# Reading an antibody interface with ThiS

The target is the thiamine biosynthesis protein ThiS from Bacteroidota: MEVLVNNKLYAVQQGITIAALLQFIQLSAQKGIAIAVNNQVVPKNNWDQQPLQHADSITIIRATQGG

The starting binder is an antibody Fv: VH: QVQLQQSGPRLVRPSQTLSLTCAISGDSITSTKVQWSWIRQSPSRGLEWLGRTVYMGEWMNDYAVSVKSRITVNPDTSRNQFTLQLNSVTPEDTALYYCARRRLASYSDPNSFEYWGQGTLVTVSS VL: QSALTQPASVSGSPGQSITISCTGTSSDVGELDYVSWYQQHPDKAPKVLLYEVSKRPSGVSSRFSGSKSGNTASLTISGLQAEDQADYHCSSRDLPLGLVFGGGTKLTVL

Backbone model:
């Protein structure tokens, strides 16, 4: 299946979770990020359980703007 | 010890497909904690990451935007190796090609390319 | 053009400290902690010196240290030795582009 992450297309396994996606794209160790799926913020506690769907649009929101 | 052994032709004509192989010893290509990558180096562009394949229960690929339309990275689990195919090459694809292993992010392990193949200089010329 | 900017060359004498810069943008070096540094001797593959800005793999000398400020990461080599003469490459994660490298810096020890 395919998903968009900040407008880049990724071919990923069916039902990949947000946490597994972040590991795949090498962001699992990055601090200060939030994730929106189809413009809805997903709390970090749900990342390891939230499956993604084909054509989902994922936005990575970096919380370091205040710095 | 993990070792990456490269093979493939050193001369490819323009418009043809460049194909290289990276054989893995001391690790399994289906290790779920690593990614298998191709990187090239040229005097004009320096080091350039091309793409990777990752096994996370299924095979997933990630390619650099600059080559995405022409590149395929294929795992071969039976031979414990992975290949680079780069289609429709031009002289700008002349470079020293490396395969490399990088761990997926983990806080107990380095997130860097620790193991590299020996390099294969590929010339694209008529 | 390389996505990350490094000086083409730097030089130093044995025993001195030198610093190599790697300048990117807010979307890679500035906001992400994914800067790595590689040393490459002639005719050899690159060897990792630092990852995640300042972390050293096992077996890498503490003479190599890393930091970043704003959109610029730095590699510092203290107690410069003749065998430090090599090319040095930085890399970072860039969310739209993937993994990006600097153009490389030739260090001359003299």

All structures and outcomes here come from computational prediction, and none has been measured in an experiment. Residues are numbered sequentially along each chain, without an antibody numbering scheme.

The site spans a target helix carrying A20, Q23, F24 and I25, the following loop from Q26 to Q30, and nearby strands. Heavy-chain CDR-H2 covers target F24 and reaches V12, Q13 and I16, while CDR-H1 and CDR-H3 meet target Q26 and Q23. The light-chain loops CDR-L1 and CDR-L3 lie along the target loop and extend to strand residues Y10, I60 and R62.

## Around the target helix and its adjoining loop

Trial 1. What do light-chain R93→L and P96→Q do together in CDR-L3?

Prediction: The modelled interface improves, and both changes are carried forward. Arginine hydrogen-bonds to target Y10 and the I25 backbone, whereas leucine rests against Q26. Proline only grazes target K8, but glutamine's amide bonds to the N6 backbone. Removing a charge or adding this bond could each help, and the trial cannot separate them.

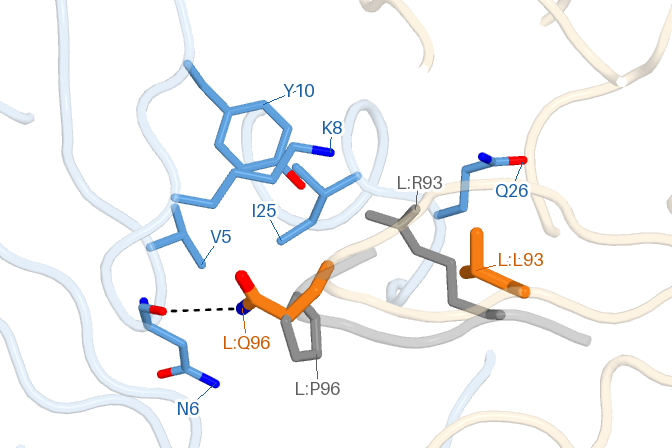
Light-chain R93→L and P96→Q near target N6, Y10, I25 and Q26, with old side chains gray, new ones orange and target residues blue. Dashes in these pictures mark polar contacts in a single prediction; a bond that most other predictions lack is treated as absent in the text.

Trial 2. How does CDR-H2 respond to heavy-chain G57→R and M60→W?

Prediction: The modelled interface deteriorates sharply, so neither change is kept. Beforehand, glycine brushes target Q13 and methionine fits among V12, Q13, I16 and F24. The variant cannot be placed reliably. A rigid indole may be too bulky there, or the binder loop may need glycine's backbone freedom.

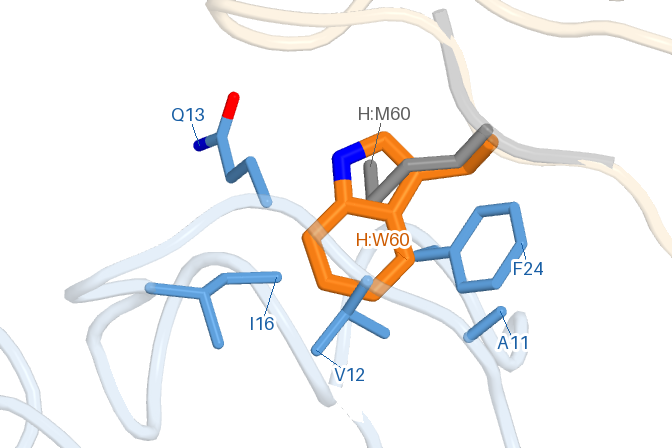
Heavy-chain M60→W laid onto the earlier pose, beside target V12, Q13, I16 and F24.

Trial 3. What follows from light-chain L93→H alone?

Prediction: The modelled interface deteriorates, and leucine stays. Histidine trades packing against target Q26 for a hydrogen bond to the I25 backbone. Target Q26 also gains a bond from heavy-chain N111 but loses packing from heavy-chain R52. Close packing here seems worth more than added polar bonds.

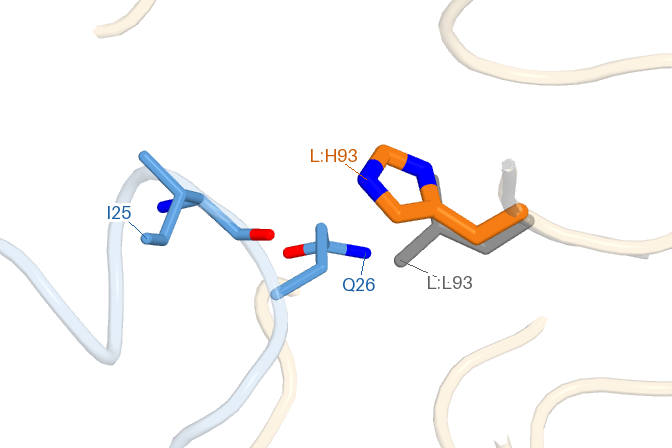
Light-chain L93→H beside target I25 and Q26.

## CDR-L1 and target Q30 and R62

Trial 4. What is the effect of light-chain E31→D?

Prediction: The modelled interface is essentially unchanged, and glutamate is retained. It lies against target R62, whereas the shorter aspartate only skims Q30 and R62. Heavy-chain Y107 also loses its contact with target A29. With the charge preserved, these packing contacts appear to matter little.

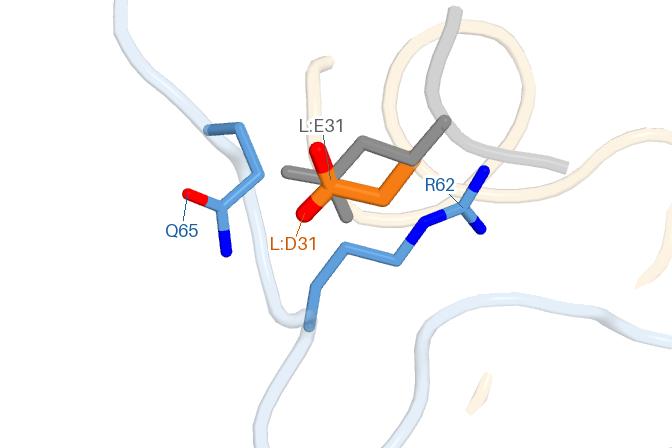
Light-chain E31→D near target R62 and Q65.

Trial 5. What happens with heavy-chain N61→S in CDR-H2 and light-chain L32→W in CDR-L1?

Prediction: This pair improves the modelled interface and joins the best design so far. Tryptophan keeps leucine's contacts with target L27 and Q30 and extends to I33 and R62. Light-chain D33 gains a salt bridge to target R62, and the light-chain L95 backbone bonds to target Y10. Heavy-chain position 61 stays peripheral, so the broad indole is the likelier contributor, though it is not tested alone.

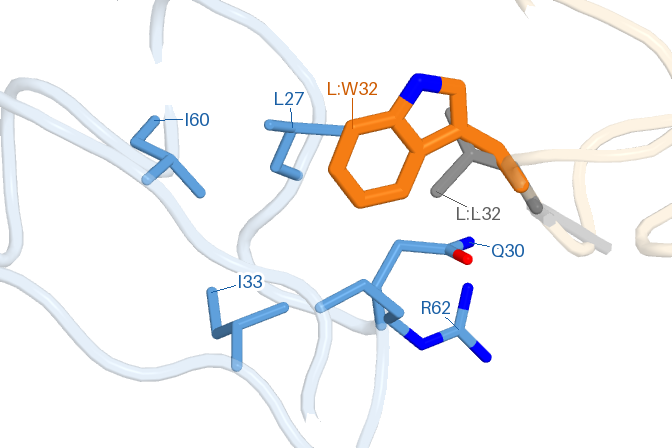
Light-chain L32→W among target L27, Q30, I33 and R62.

Trial 6. How does the design fare with heavy-chain A105→G in CDR-H3 and light-chain D33→L?

Prediction: The modelled interface deteriorates greatly, and the pair is discarded. Alanine normally meets target Q26 and bonds through its backbone to S28. Aspartate makes a backbone bond to target Q30 and pairs with R62. No dependable pose emerges for the variant, so a looser CDR-H3 and the lost charge are only possible explanations.

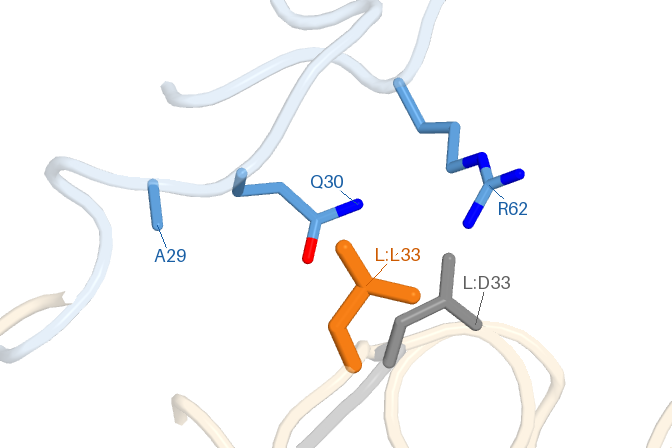
Light-chain D33→L near target A29, Q30 and R62.

Trial 7. What about heavy-chain Y107→F in CDR-H3 with light-chain D33→G?

Prediction: Together they make the modelled interface deteriorate, and neither is kept. Phenylalanine covers target A29 as tyrosine does, but glycine loses aspartate's links to Q30 and R62. Heavy-chain R52 also stops packing against target Q26. The contacts point toward the glycine, perhaps through added flexibility, without isolating it.

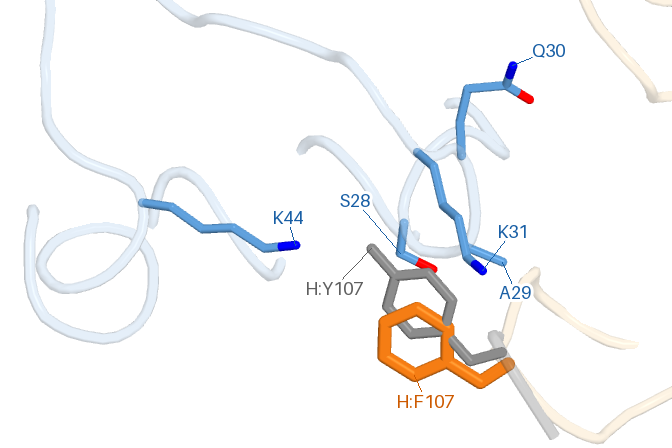
Heavy-chain Y107→F near target S28, A29 and Q30.

## CDR-H2 and the surface around target F24

Trial 8. What comes of heavy-chain M56→D and S61→D?

Prediction: The modelled interface deteriorates, leaving the best design so far in place. Methionine spans target A20, Q23 and F24, while its replacement engages only Q13. The other aspartate stays marginal, and heavy-chain M60 loses target I16. New contacts elsewhere, including heavy-chain E58 bonding to the target Q14 backbone, do not compensate. A short, charged side chain probably suits this helix face poorly.

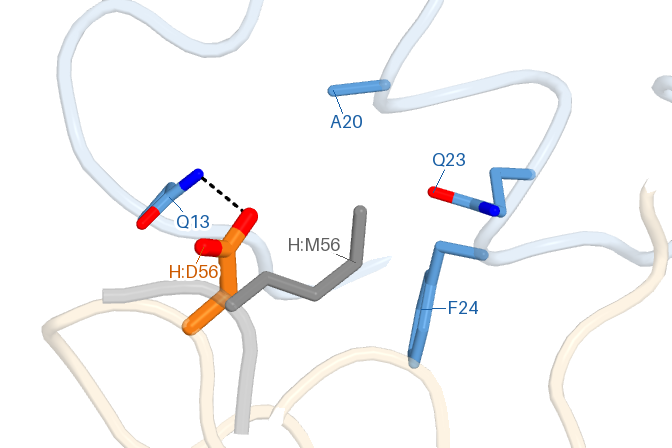
Heavy-chain M56→D beside target Q13, A20, Q23 and F24.

Trial 9. How do heavy-chain V54→Y and M60→L affect the design?

Prediction: The modelled interface deteriorates severely, and both are dropped. Valine and methionine share target F24, with methionine also reaching V12, Q13 and I16. The variant's placement is too uncertain to assign contacts. Tyrosine may crowd the patch, and branched leucine may lack methionine's reach.

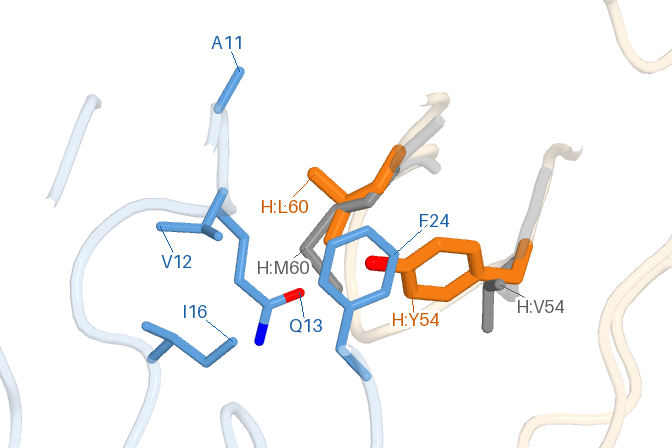
Heavy-chain V54→Y and M60→L laid onto the earlier pose, near target V12, I16 and F24.

Trial 10. What if those positions take heavy-chain V54→L and M60→S?

Prediction: Again the modelled interface deteriorates sharply, and the original residues stay. Leucine still meets target F24, but serine retains only F24 from methionine's patch. Heavy-chain R52 and M56 lose packing against target Q26 and Q23 respectively, although heavy-chain R102 gains a bond to Q26. Uncovering hydrophobic V12 and I16 on the target is a plausible cost.

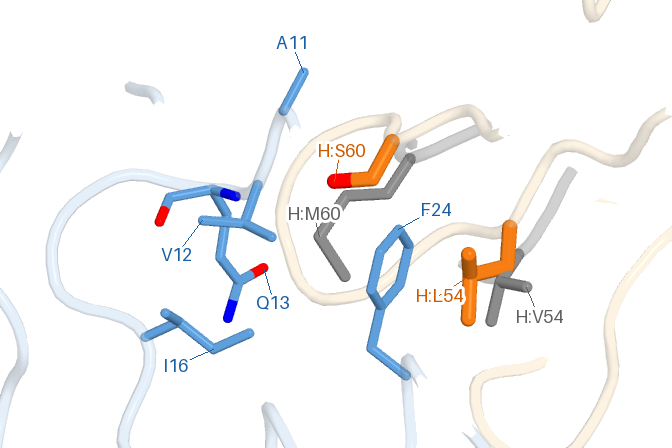
Heavy-chain V54→L and M60→S near target V12, Q13, I16 and F24.

Trial 11. What results from heavy-chain M56→I with light-chain W32→F?

Prediction: The modelled interface deteriorates greatly, so the pair is set aside. Isoleucine holds target Q23 and F24 but loses A20 and the backbone bond to Q13. Phenylalanine holds target L27 and R62 but loses Q30 and I33. Heavy-chain T32 gains a backbone bond to target Q23. Both replacements are hydrophobic, which suggests that shape and reach also matter.

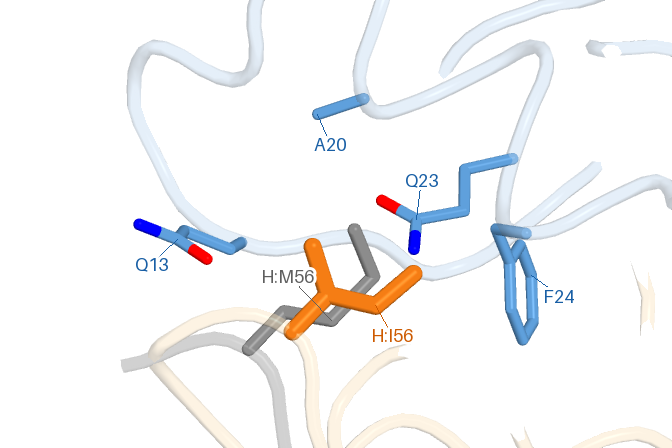
Heavy-chain M56→I beside target Q13, A20, Q23 and F24.

## The light-chain loops around target L27

Trial 12. How does light-chain W32→F fare alongside light-chain L95→F in CDR-L3?

Prediction: The modelled interface deteriorates, and neither change is adopted. Light-chain F95 keeps target L27 and adds V5, N6 and I60, but loses the backbone bond to Y10. Light-chain F32 reaches only target L27, and the salt bridge to R62 disappears. The added packing apparently fails to offset these losses.

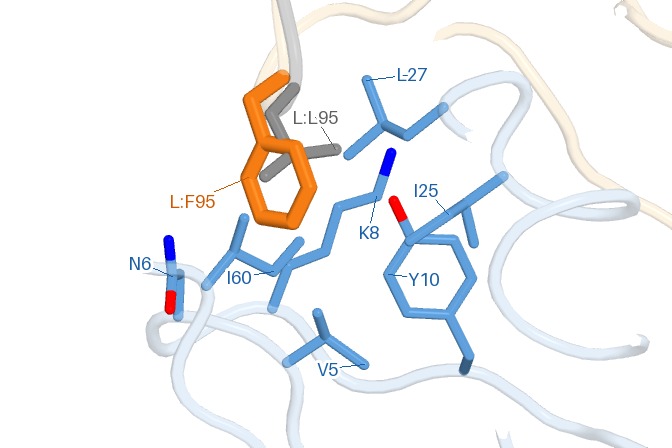
Light-chain L95→F among target V5, N6, Y10, L27 and I60.

Trial 13. And light-chain W32→L with L95→Y?

Prediction: Here too the modelled interface deteriorates, and the changes are dropped. Leucine gives up tryptophan's contacts with target I33 and R62. Tyrosine meets target I60 in place of L27 and Y10. Nearby, light-chain E31 gains packing against target R62 while light-chain D33 loses its salt bridge. As in the preceding trial, losing the indole cannot be separated from adding a ring to CDR-L3.

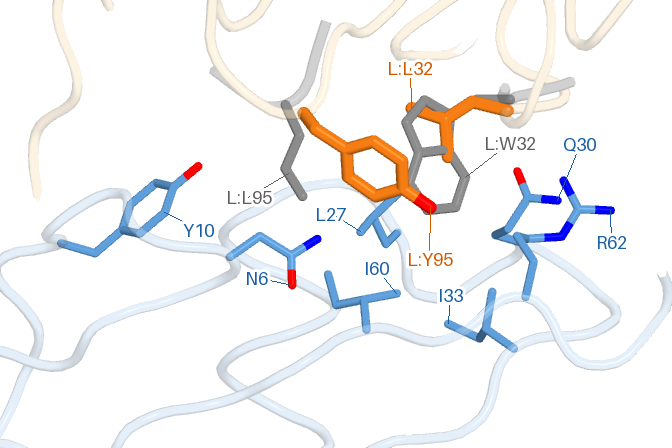
Light-chain W32→L and L95→Y near target Y10, L27, I33, I60 and R62.

## CDR-H1 and CDR-H2

Trial 14. What do heavy-chain K33→L and Q35→V do in CDR-H1?

Prediction: The modelled interface deteriorates severely, and neither is kept. The binder shifts, with leucine meeting target N39 whereas lysine grazes Q23. Valine cannot reproduce glutamine's hydrogen bond to target Q26, and heavy-chain A105 loses its bond to target S28. Glutamine may help hold the binder in register.

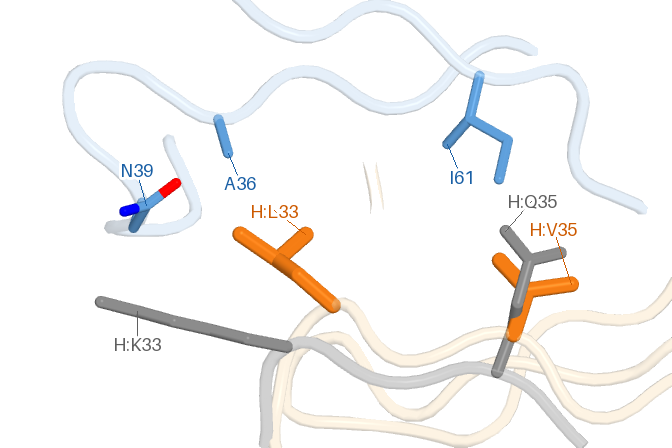
Heavy-chain K33→L and Q35→V, with the old binder laid onto the new pose, near target A36, N39 and I61.

Trial 15. What does heavy-chain S61→F do by itself?

Prediction: The modelled interface holds about level, and serine remains. Serine scarcely reaches target F24, and even phenylalanine only brushes A11 and F24. This CDR-H2 position seems too peripheral for size to matter much.

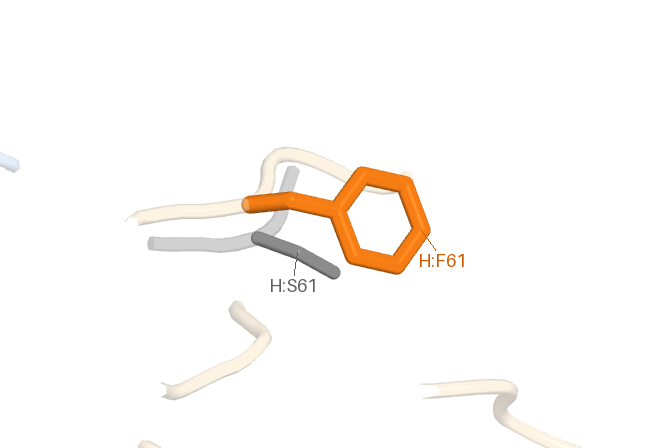
Heavy-chain S61→F, with no target residue close enough to be drawn.

Trial 16. What follows from heavy-chain Q35→Y and V54→Y?

Prediction: The modelled interface deteriorates sharply, and the pair is discarded. The original residues bond to target Q26 and pack against F24 respectively, while the variant has no trustworthy pose. Either ring might crowd a space occupied by a smaller side chain.

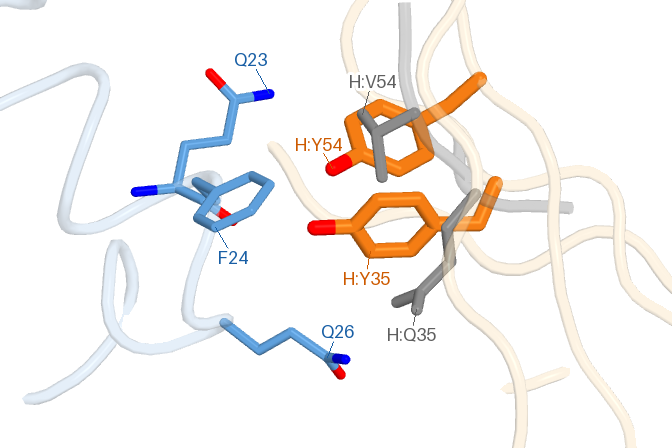
Heavy-chain Q35→Y and V54→Y near target Q23, F24 and Q26.

## CDR-H3 and CDR-L3

Trial 17. How does the design respond to heavy-chain R102→L?

Prediction: The modelled interface improves, and the change is carried forward. Arginine only skims target Q26 and leucine makes no consistent contact, so direct contacts do not explain the gain. Elsewhere, heavy-chain L104 gains packing against target F24, as does light-chain L93 against target Q26. Light-chain D33 loses its salt bridge and light-chain L95 leaves target L27. Leucine may help indirectly by altering how the loops settle.

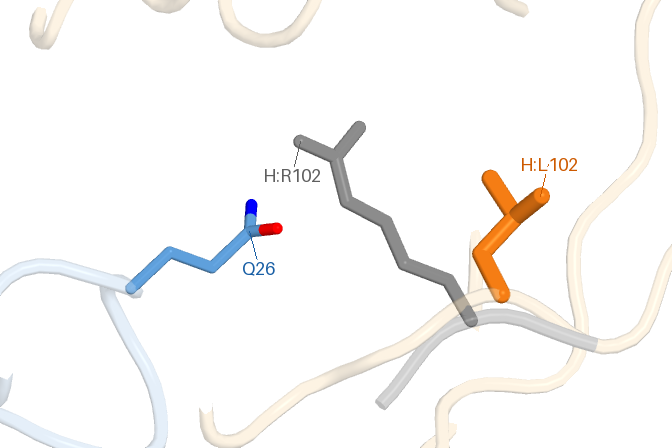
Heavy-chain R102→L near target Q26.

Trial 18. What happens with heavy-chain L104→H and light-chain L95→M?

Prediction: The modelled interface deteriorates, so both leucines stay. Histidine exchanges packing against target Q23 and F24 for a bond to the Q23 backbone and contact with Q26. Methionine keeps the backbone bond to target Y10 but moves from N6 to L27. Although CDR-H3 gains further hydrogen bonds, backbone bonds to target Q13 and Q30 are lost, as is packing against I33. The new polar contacts may come at the expense of the wider fit.

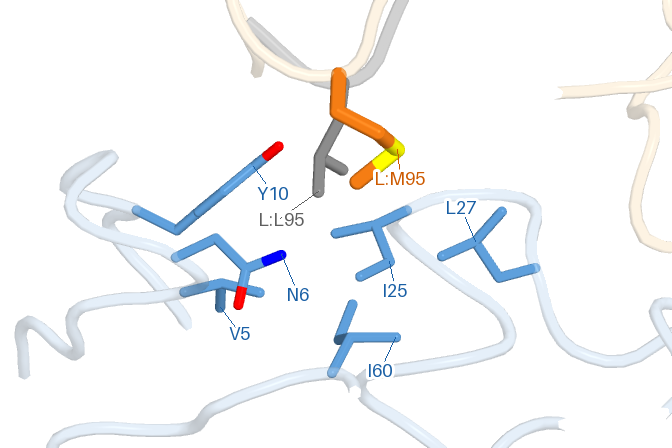
Light-chain L95→M near target N6, Y10 and L27.

## The whole interface

The best design overall comes from trial 17. It carries heavy-chain N61→S and R102→L with light-chain L32→W, R93→L and P96→Q. Its modelled interface improves greatly on the start and is predicted with confidence.

Its sequence is: VH: QVQLQQSGPRLVRPSQTLSLTCAISGDSITSTKVQWSWIRQSPSRGLEWLGRTVYMGEWMSDYAVSVKSRITVNPDTSRNQFTLQLNSVTPEDTALYYCARLRLASYSDPNSFEYWGQGTLVTVSS VL: QSALTQPASVSGSPGQSITISCTGTSSDVGEWDYVSWYQQHPDKAPKVLLYEVSKRPSGVSSRFSGSKSGNTASLTISGLQAEDQADYHCSSLDLQLGLVFGGGTKLTVL

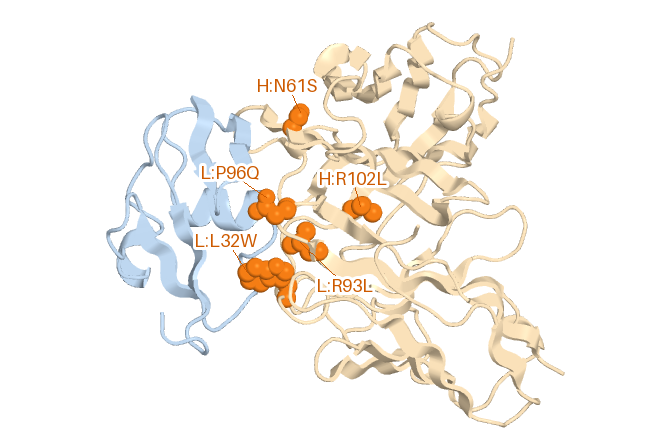
The final complex, with the target pale blue, the binder pale orange and side chains that differ from the start as orange spheres.

The predictions favor closely fitted hydrophobic side chains around target F24: compact heavy-chain V54, long and flexible M56 and M60, and L104. Beside them, heavy-chain R52 bonds to the target F24 backbone and heavy-chain Q35 offers an amide to target Q26. Heavy-chain position 102 does better with leucine than arginine, while position 61 accepts serine or phenylalanine.

On the light chain, the favored combination has a broad tryptophan at 32 over target L27, Q30, I33 and R62, leucine at 93 against target Q26, and glutamine at 96 bonding to the target N6 backbone. Light-chain D33 and L95 supply backbone bonds to target Q30 and Y10. The salt bridge to target R62 appears dispensable, since the best design lacks it.

The predictions disfavor variants that enlarge heavy-chain V54, replace either CDR-H2 methionine or heavy-chain Q35, shrink light-chain W32, or replace light-chain D33 or L95, though all this evidence comes from paired changes. They also argue against giving up well-fitted leucine packing for an extra hydrogen bond.